Student: The target is the bacterial nitrogen regulatory protein P-II.

Target sequence: MQHTPHTLITVIVNQGMAEEVMEAARSVGATGGTIVPARGTAKEEDVKFFGYPLVPEKDMLLILSGSDQTGRILEAINNLPILSKPGIGIVFCVDVERFMVFGAPQNNIF

Starting minibinder: SPTVPVNAEKPEEALQLLSDVLIGARSLGEPLRAQVELGGKEADAIVRPDSTAADLERAVREVEAS

Backbone model:
């Protein structure tokens, strides 16, 4: 059995933005993703040197994609107008070391 | 380690993005390298799962001073 390389795409944006990001990813072939509420640890006293509080309410969107699809998904995300302002969020990718689907047929009979 | 570009025009934007990198580092349980570009100045910052707000503020100030 040949294992297809996969990439975990992690998008961190303000609360409420992850749905539109997921829609853009889906439009180019992403099958789905998981939105995990995330909260930053910054407090008002922790950011006083700028005079503005950080936005603590974030969404973390996790998209597992075949590595050959990652570029298309990132491009679709990067083209979203809501993400064009500085400071809105980040995306990063990690290679998935192992990927298994429970209940999948086994191909090795020796 | 994964590297995250952090491009900002203002220090508070850079700080917000580093806070987001911290969320990512905590999720992974591993440090992330942030390549910070702020107002035409550049520096790398290592964001660890145990980084504090003060650590992030220091990173932004170091880019400003570079």

All structures and binding effects here are computed predictions, not measurements.

Is E12V+L17Y+R26S in the binder favourable or unfavourable for binding?

Tutor: Strongly unfavourable, by prediction. In the starting design, our baseline, E12 grazes target F50 and Y52, L17 rests on target G87, G89 and I90, and R26 has no stable contact. The variant cannot be placed reliably. Tyrosine may be too bulky against the glycines' backbone, but no mutation is isolated.

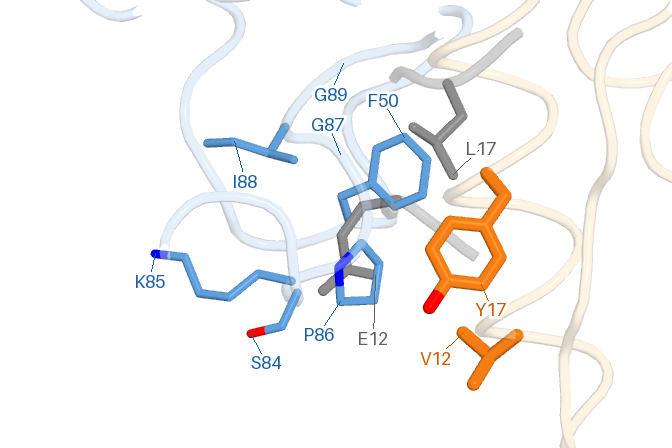
L17Y and E12V near target F50 and G87, with old side chains gray, new ones orange and target residues blue. These views use one predicted model apiece and draw its polar contacts as dashes; some don't hold up in repeat predictions, and the text doesn't count them.

Student: I'm worried L15H+A53N+E64M might wreck binding. Should I be?

Tutor: No, predicted binding improves greatly, and this becomes the baseline. In the first helix, H15 keeps leucine's contacts with target F49 and L54 but loses F50. Two previously unengaged second-helix positions join in: N53 meets target V47, and M64 meets F50. Binder S19 also gains target L54. Fuller coverage of this greasy loop may explain the shared gain.

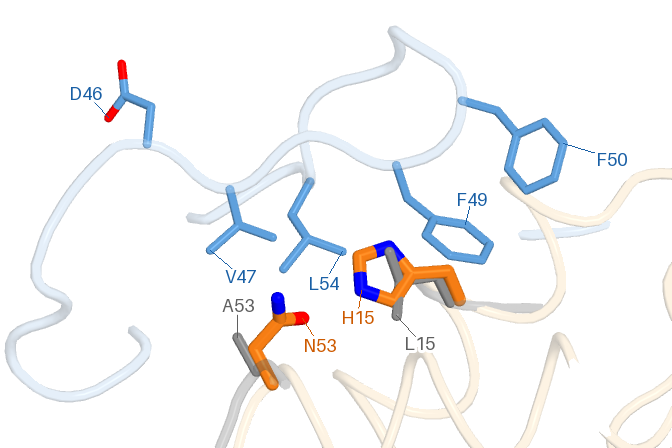
L15H and A53N beside target V47, F49, F50 and L54.

Student: Would the binder bind better or worse after P11V+L22W+R61M?

Tutor: Much worse, apparently, with no dependable modelled complex. In the baseline, P11 touches target F50, R61 touches target F49, and L22 has no lasting partner. Disturbing either phenylalanine contact, or the binder's own fold, could be responsible.

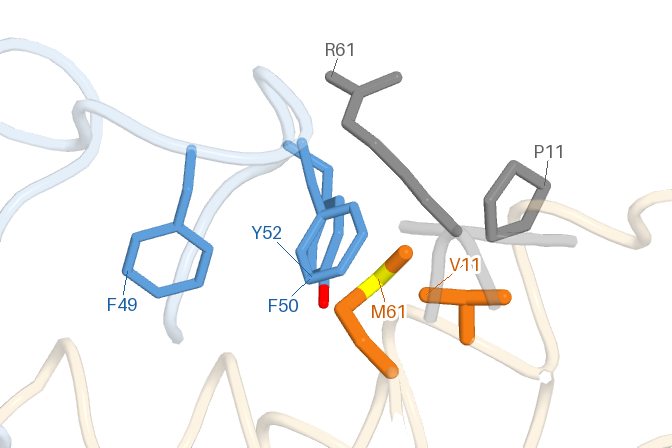
P11V and R61M near target F49, F50 and Y52.

Student: Is E12A+E13D+L17E favourable or unfavourable?

Tutor: Very unfavourable in the prediction, which finds no convincing placement. Baseline E12 and E13 lie against target Y52 and P86, and both are shortened. L17E also brings a charge to the nonpolar patch around target I90, a plausible but unproven cost.

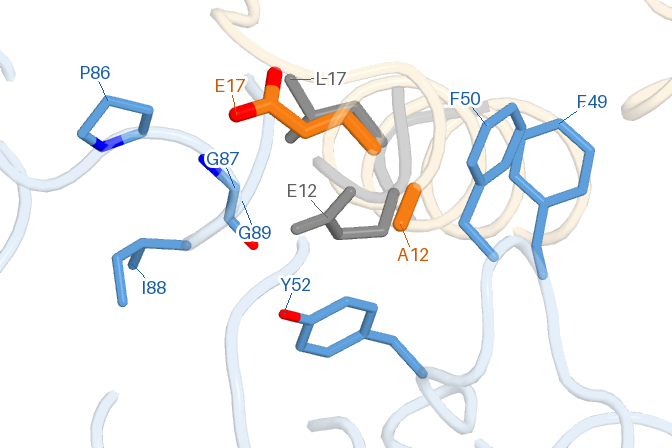
L17E and E12A laid onto the baseline's pose, near target Y52, G87 and G89.

Student: Should I worry about P2R?

Tutor: No, predicted binding is about the same, so the baseline stays. Arginine touches target V94 as proline does, though binder L17 loses target I90. This loop position seems tolerant.

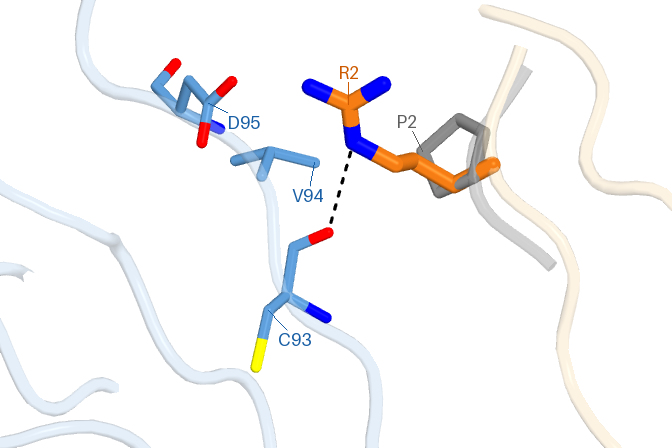
P2R beside target C93, V94 and D95.

Student: Better or worse after V21A?

Tutor: Better, by prediction, and we keep it. Valine in the first helix presses on target I90, whereas alanine only brushes it. A smaller side chain may let the helix settle more comfortably against that strand.

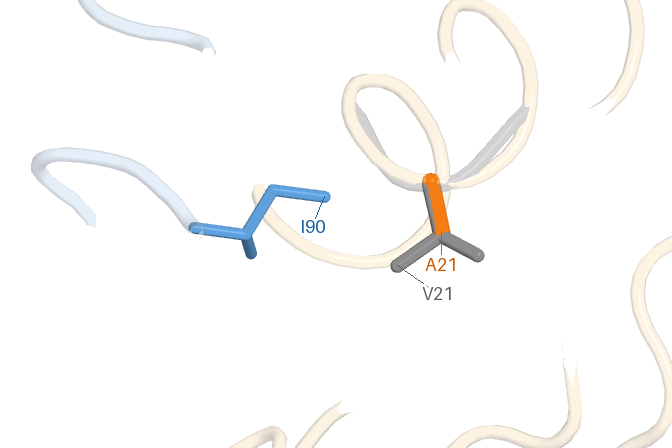
V21A beside target I90.

Student: Is S19D favourable or unfavourable?

Tutor: Unfavourable, as modelled. Aspartate keeps serine's contact with target L54 and adds hydrogen bonds to target T41, including its backbone. Those gains don't explain the decline; perhaps they fail to repay the cost of stripping water from a charge.

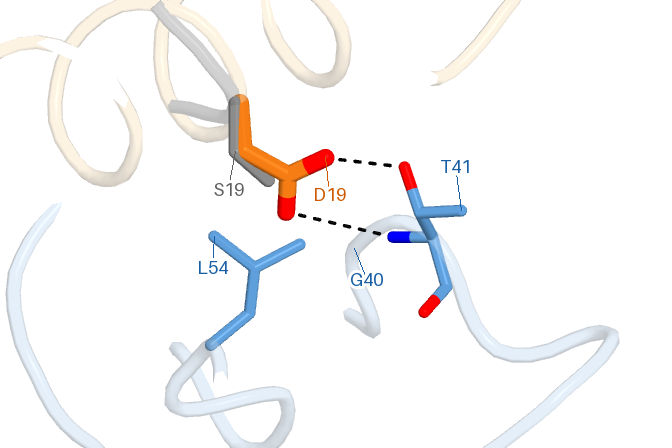
S19D near target G40, T41 and L54.

Student: Might H15L wreck binding?

Tutor: Yes, binding is predicted to worsen sharply. Leucine still meets target F49 and L54, but binder S19 loses target L54 and binder N53 loses target V47. This reversal isolates histidine's value in the current baseline, where its ring may help position the loop for neighbouring contacts.

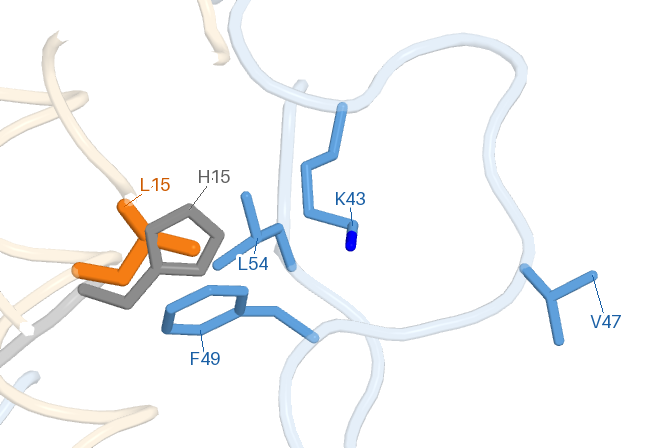
H15L among target K43, V47, F49 and L54.

Student: Would L17T+L28Y+E57M bind better or worse?

Tutor: Much worse, by prediction. T17 only skims target G87 and I90, while M57 keeps glutamate's contact with target F49. Y28 trades target V94 for L8, T10 and F92, hydrogen bonding to T10. Elsewhere, binder P2 shifts from target V94 to F92 and binder Q16 gains G87, but binder E9 and N53 lose P86 and V47. The interface seems to shift, with no single cause identifiable.

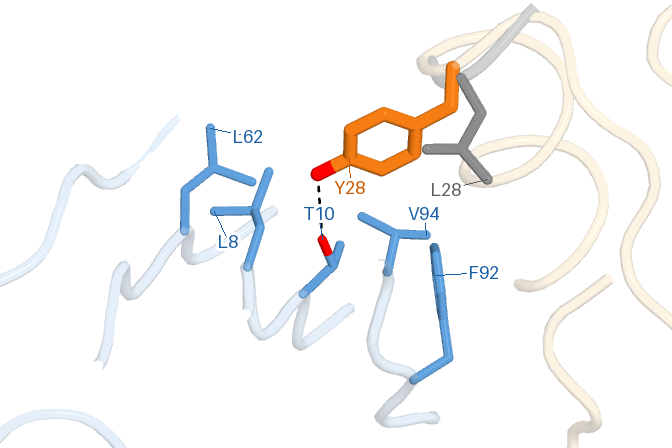
L28Y near target L8, T10, F92 and V94.

Student: Is D20P favourable or unfavourable?

Tutor: Highly unfavourable; the predicted binding arrangement becomes uncertain. D20 lies against target I12 and I90 and forms a salt bridge with target K58. Proline removes the charge and lacks the backbone hydrogen a helix needs, so both effects probably matter.

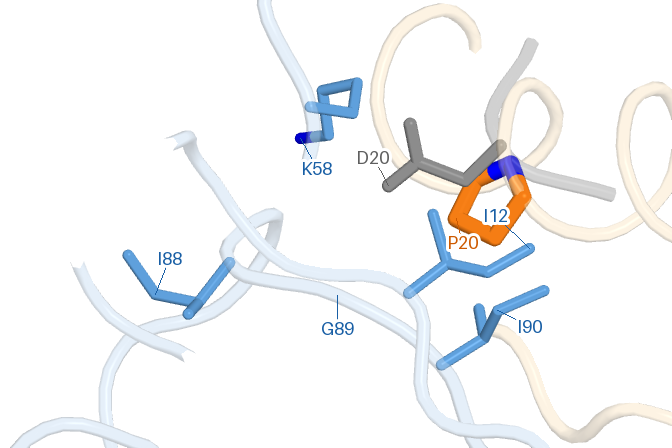
D20P laid onto the baseline's pose, near target I12, K58 and I90.

Student: Should I be worried about L17M?

Tutor: No, it is expected to enhance binding, and it joins the baseline. Methionine retains target G87 and I90 while giving up G89. Its flexible, unbranched chain may fit this shallow surface better than leucine.

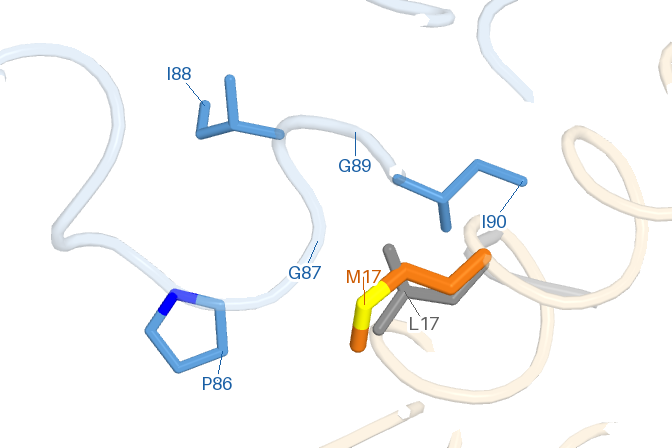
L17M beside target G87, G89 and I90.

Student: Better or worse with S27I?

Tutor: Far worse, apparently, and the model cannot settle on a placement. Serine in the first helix sits against target M60. Isoleucine might seem a natural partner for methionine, but there may be no room for its branched bulk.

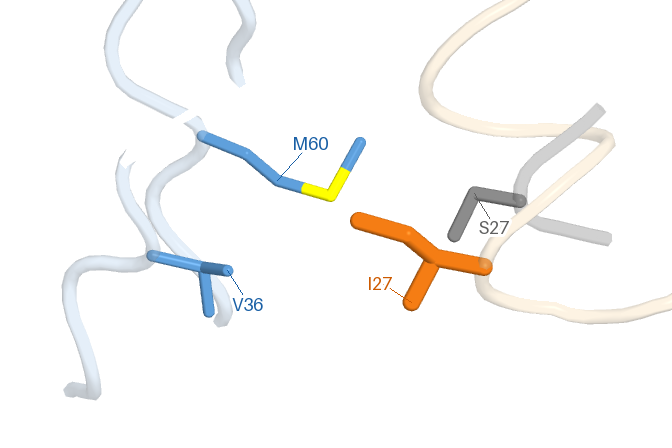
S27I near target V36 and M60.

Student: Is E13I+E57K+V60A favourable or unfavourable?

Tutor: Strongly unfavourable, with no trustworthy predicted complex. Baseline E13 contacts target P86, while E57 and V60 both contact target F49. Reversing a charge and shrinking a side chain could spoil that ring's seat, though E13I may contribute too.

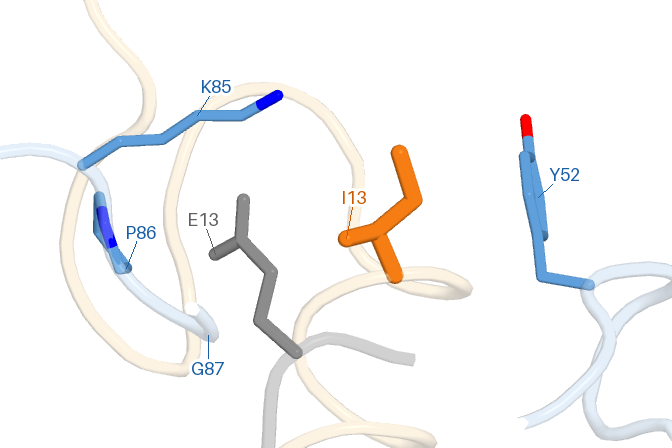
E13I laid onto the baseline's pose, near target Y52, K85 and P86.

Student: Could E12Q+M17L+N53A harm binding?

Tutor: Yes, it is predicted to weaken. Q12 keeps target Y52, L17 regains target G89, and A53 loses asparagine's faint contacts with target V47 and L54. This fits the earlier preference for methionine, although the other mutations may share the cost.

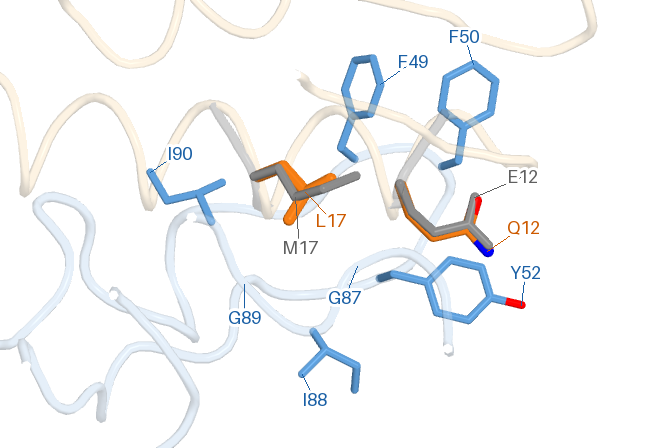
M17L and E12Q near target Y52, G87, G89 and I90.

Student: Would P11W bind better or worse?

Tutor: Much worse, by prediction, leaving the binder without a reliable position. Proline sits against target F50 near the start of the first helix. Tryptophan may crowd that ring or unsettle the helix's opening turn.

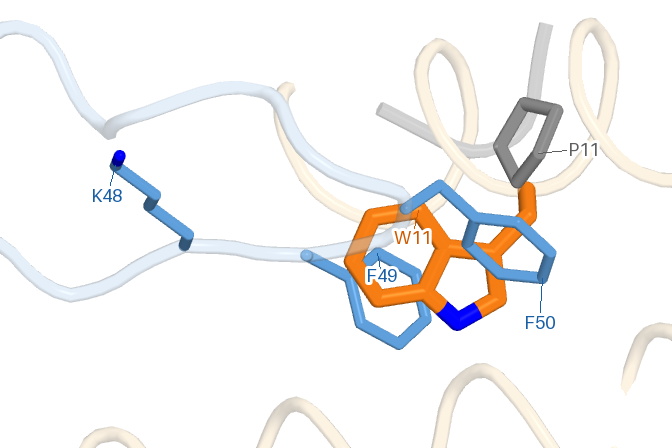
P11W laid onto the baseline's pose, near target K48, F49 and F50.

Student: Is S19G favourable or unfavourable?

Tutor: Unfavourable, as computed. Glycine loses serine's contact with target L54 and may loosen the helix. Together with S19D, this suggests a preference for a small, uncharged side chain.

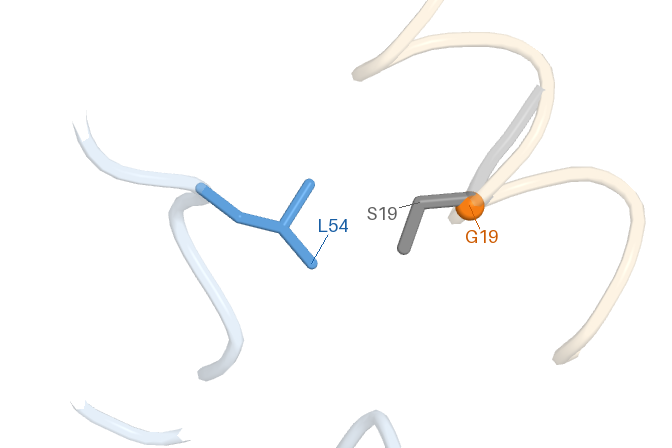
S19G beside target L54.

Student: Should I worry about A21L?

Tutor: Yes, predicted binding falls steeply. Leucine makes fuller contact with target I90, and binder P11 and I23 gain target F49 and A38, but binder V4 loses I90. Alanine beats both valine and leucine here, suggesting that space is tight.

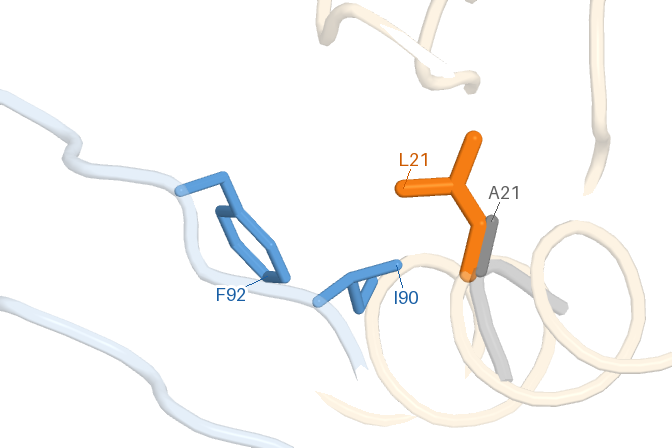
A21L near target I90 and F92.

Student: Which design is best overall?

Tutor: The baseline carrying L15H+A53N+E64M+V21A+L17M. Its predicted binding is far better than the starting design's, and its interface is modelled with confidence.

Final sequence: SPTVPVNAEKPEEAHQMLSDALIGARSLGEPLRAQVELGGKEADAIVRPDSTNADLERAVREVMAS

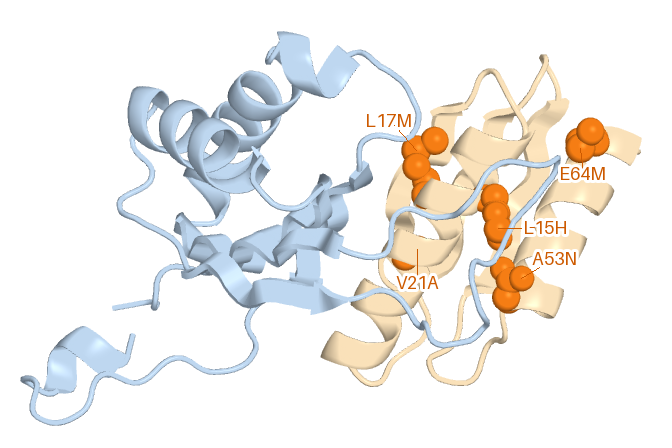
The final complex, with the target pale blue, the binder pale orange and side chains that differ from the start as orange spheres.

Student: What does this target want from a binder?

Tutor: The predictions favour a close fit to two largely nonpolar surfaces. On the target's loop, F49 and L54 suit histidine at binder position 15, with small, neutral S19 beside L54. Binder E57, V60 and R61 surround F49, and compact P11 and nonpolar M64 meet F50, though of these only P11 is tested alone. Binder Q16, untested, hydrogen bonds to the backbone of target V55.

Along the target's strands, the predictions favour flexible methionine at binder 17 and little alanine at 21 near I90, aspartate at 20 opposite K58, and small serine at 27 against M60. Binder L28 and L32 add nonpolar cover for target F92.

They disfavour bulk at binder positions 11, 21 and 27, proline at 20, leucine at 15, and aspartate or glycine at 19. Added contacts or hydrogen bonds do not by themselves mean better predicted binding.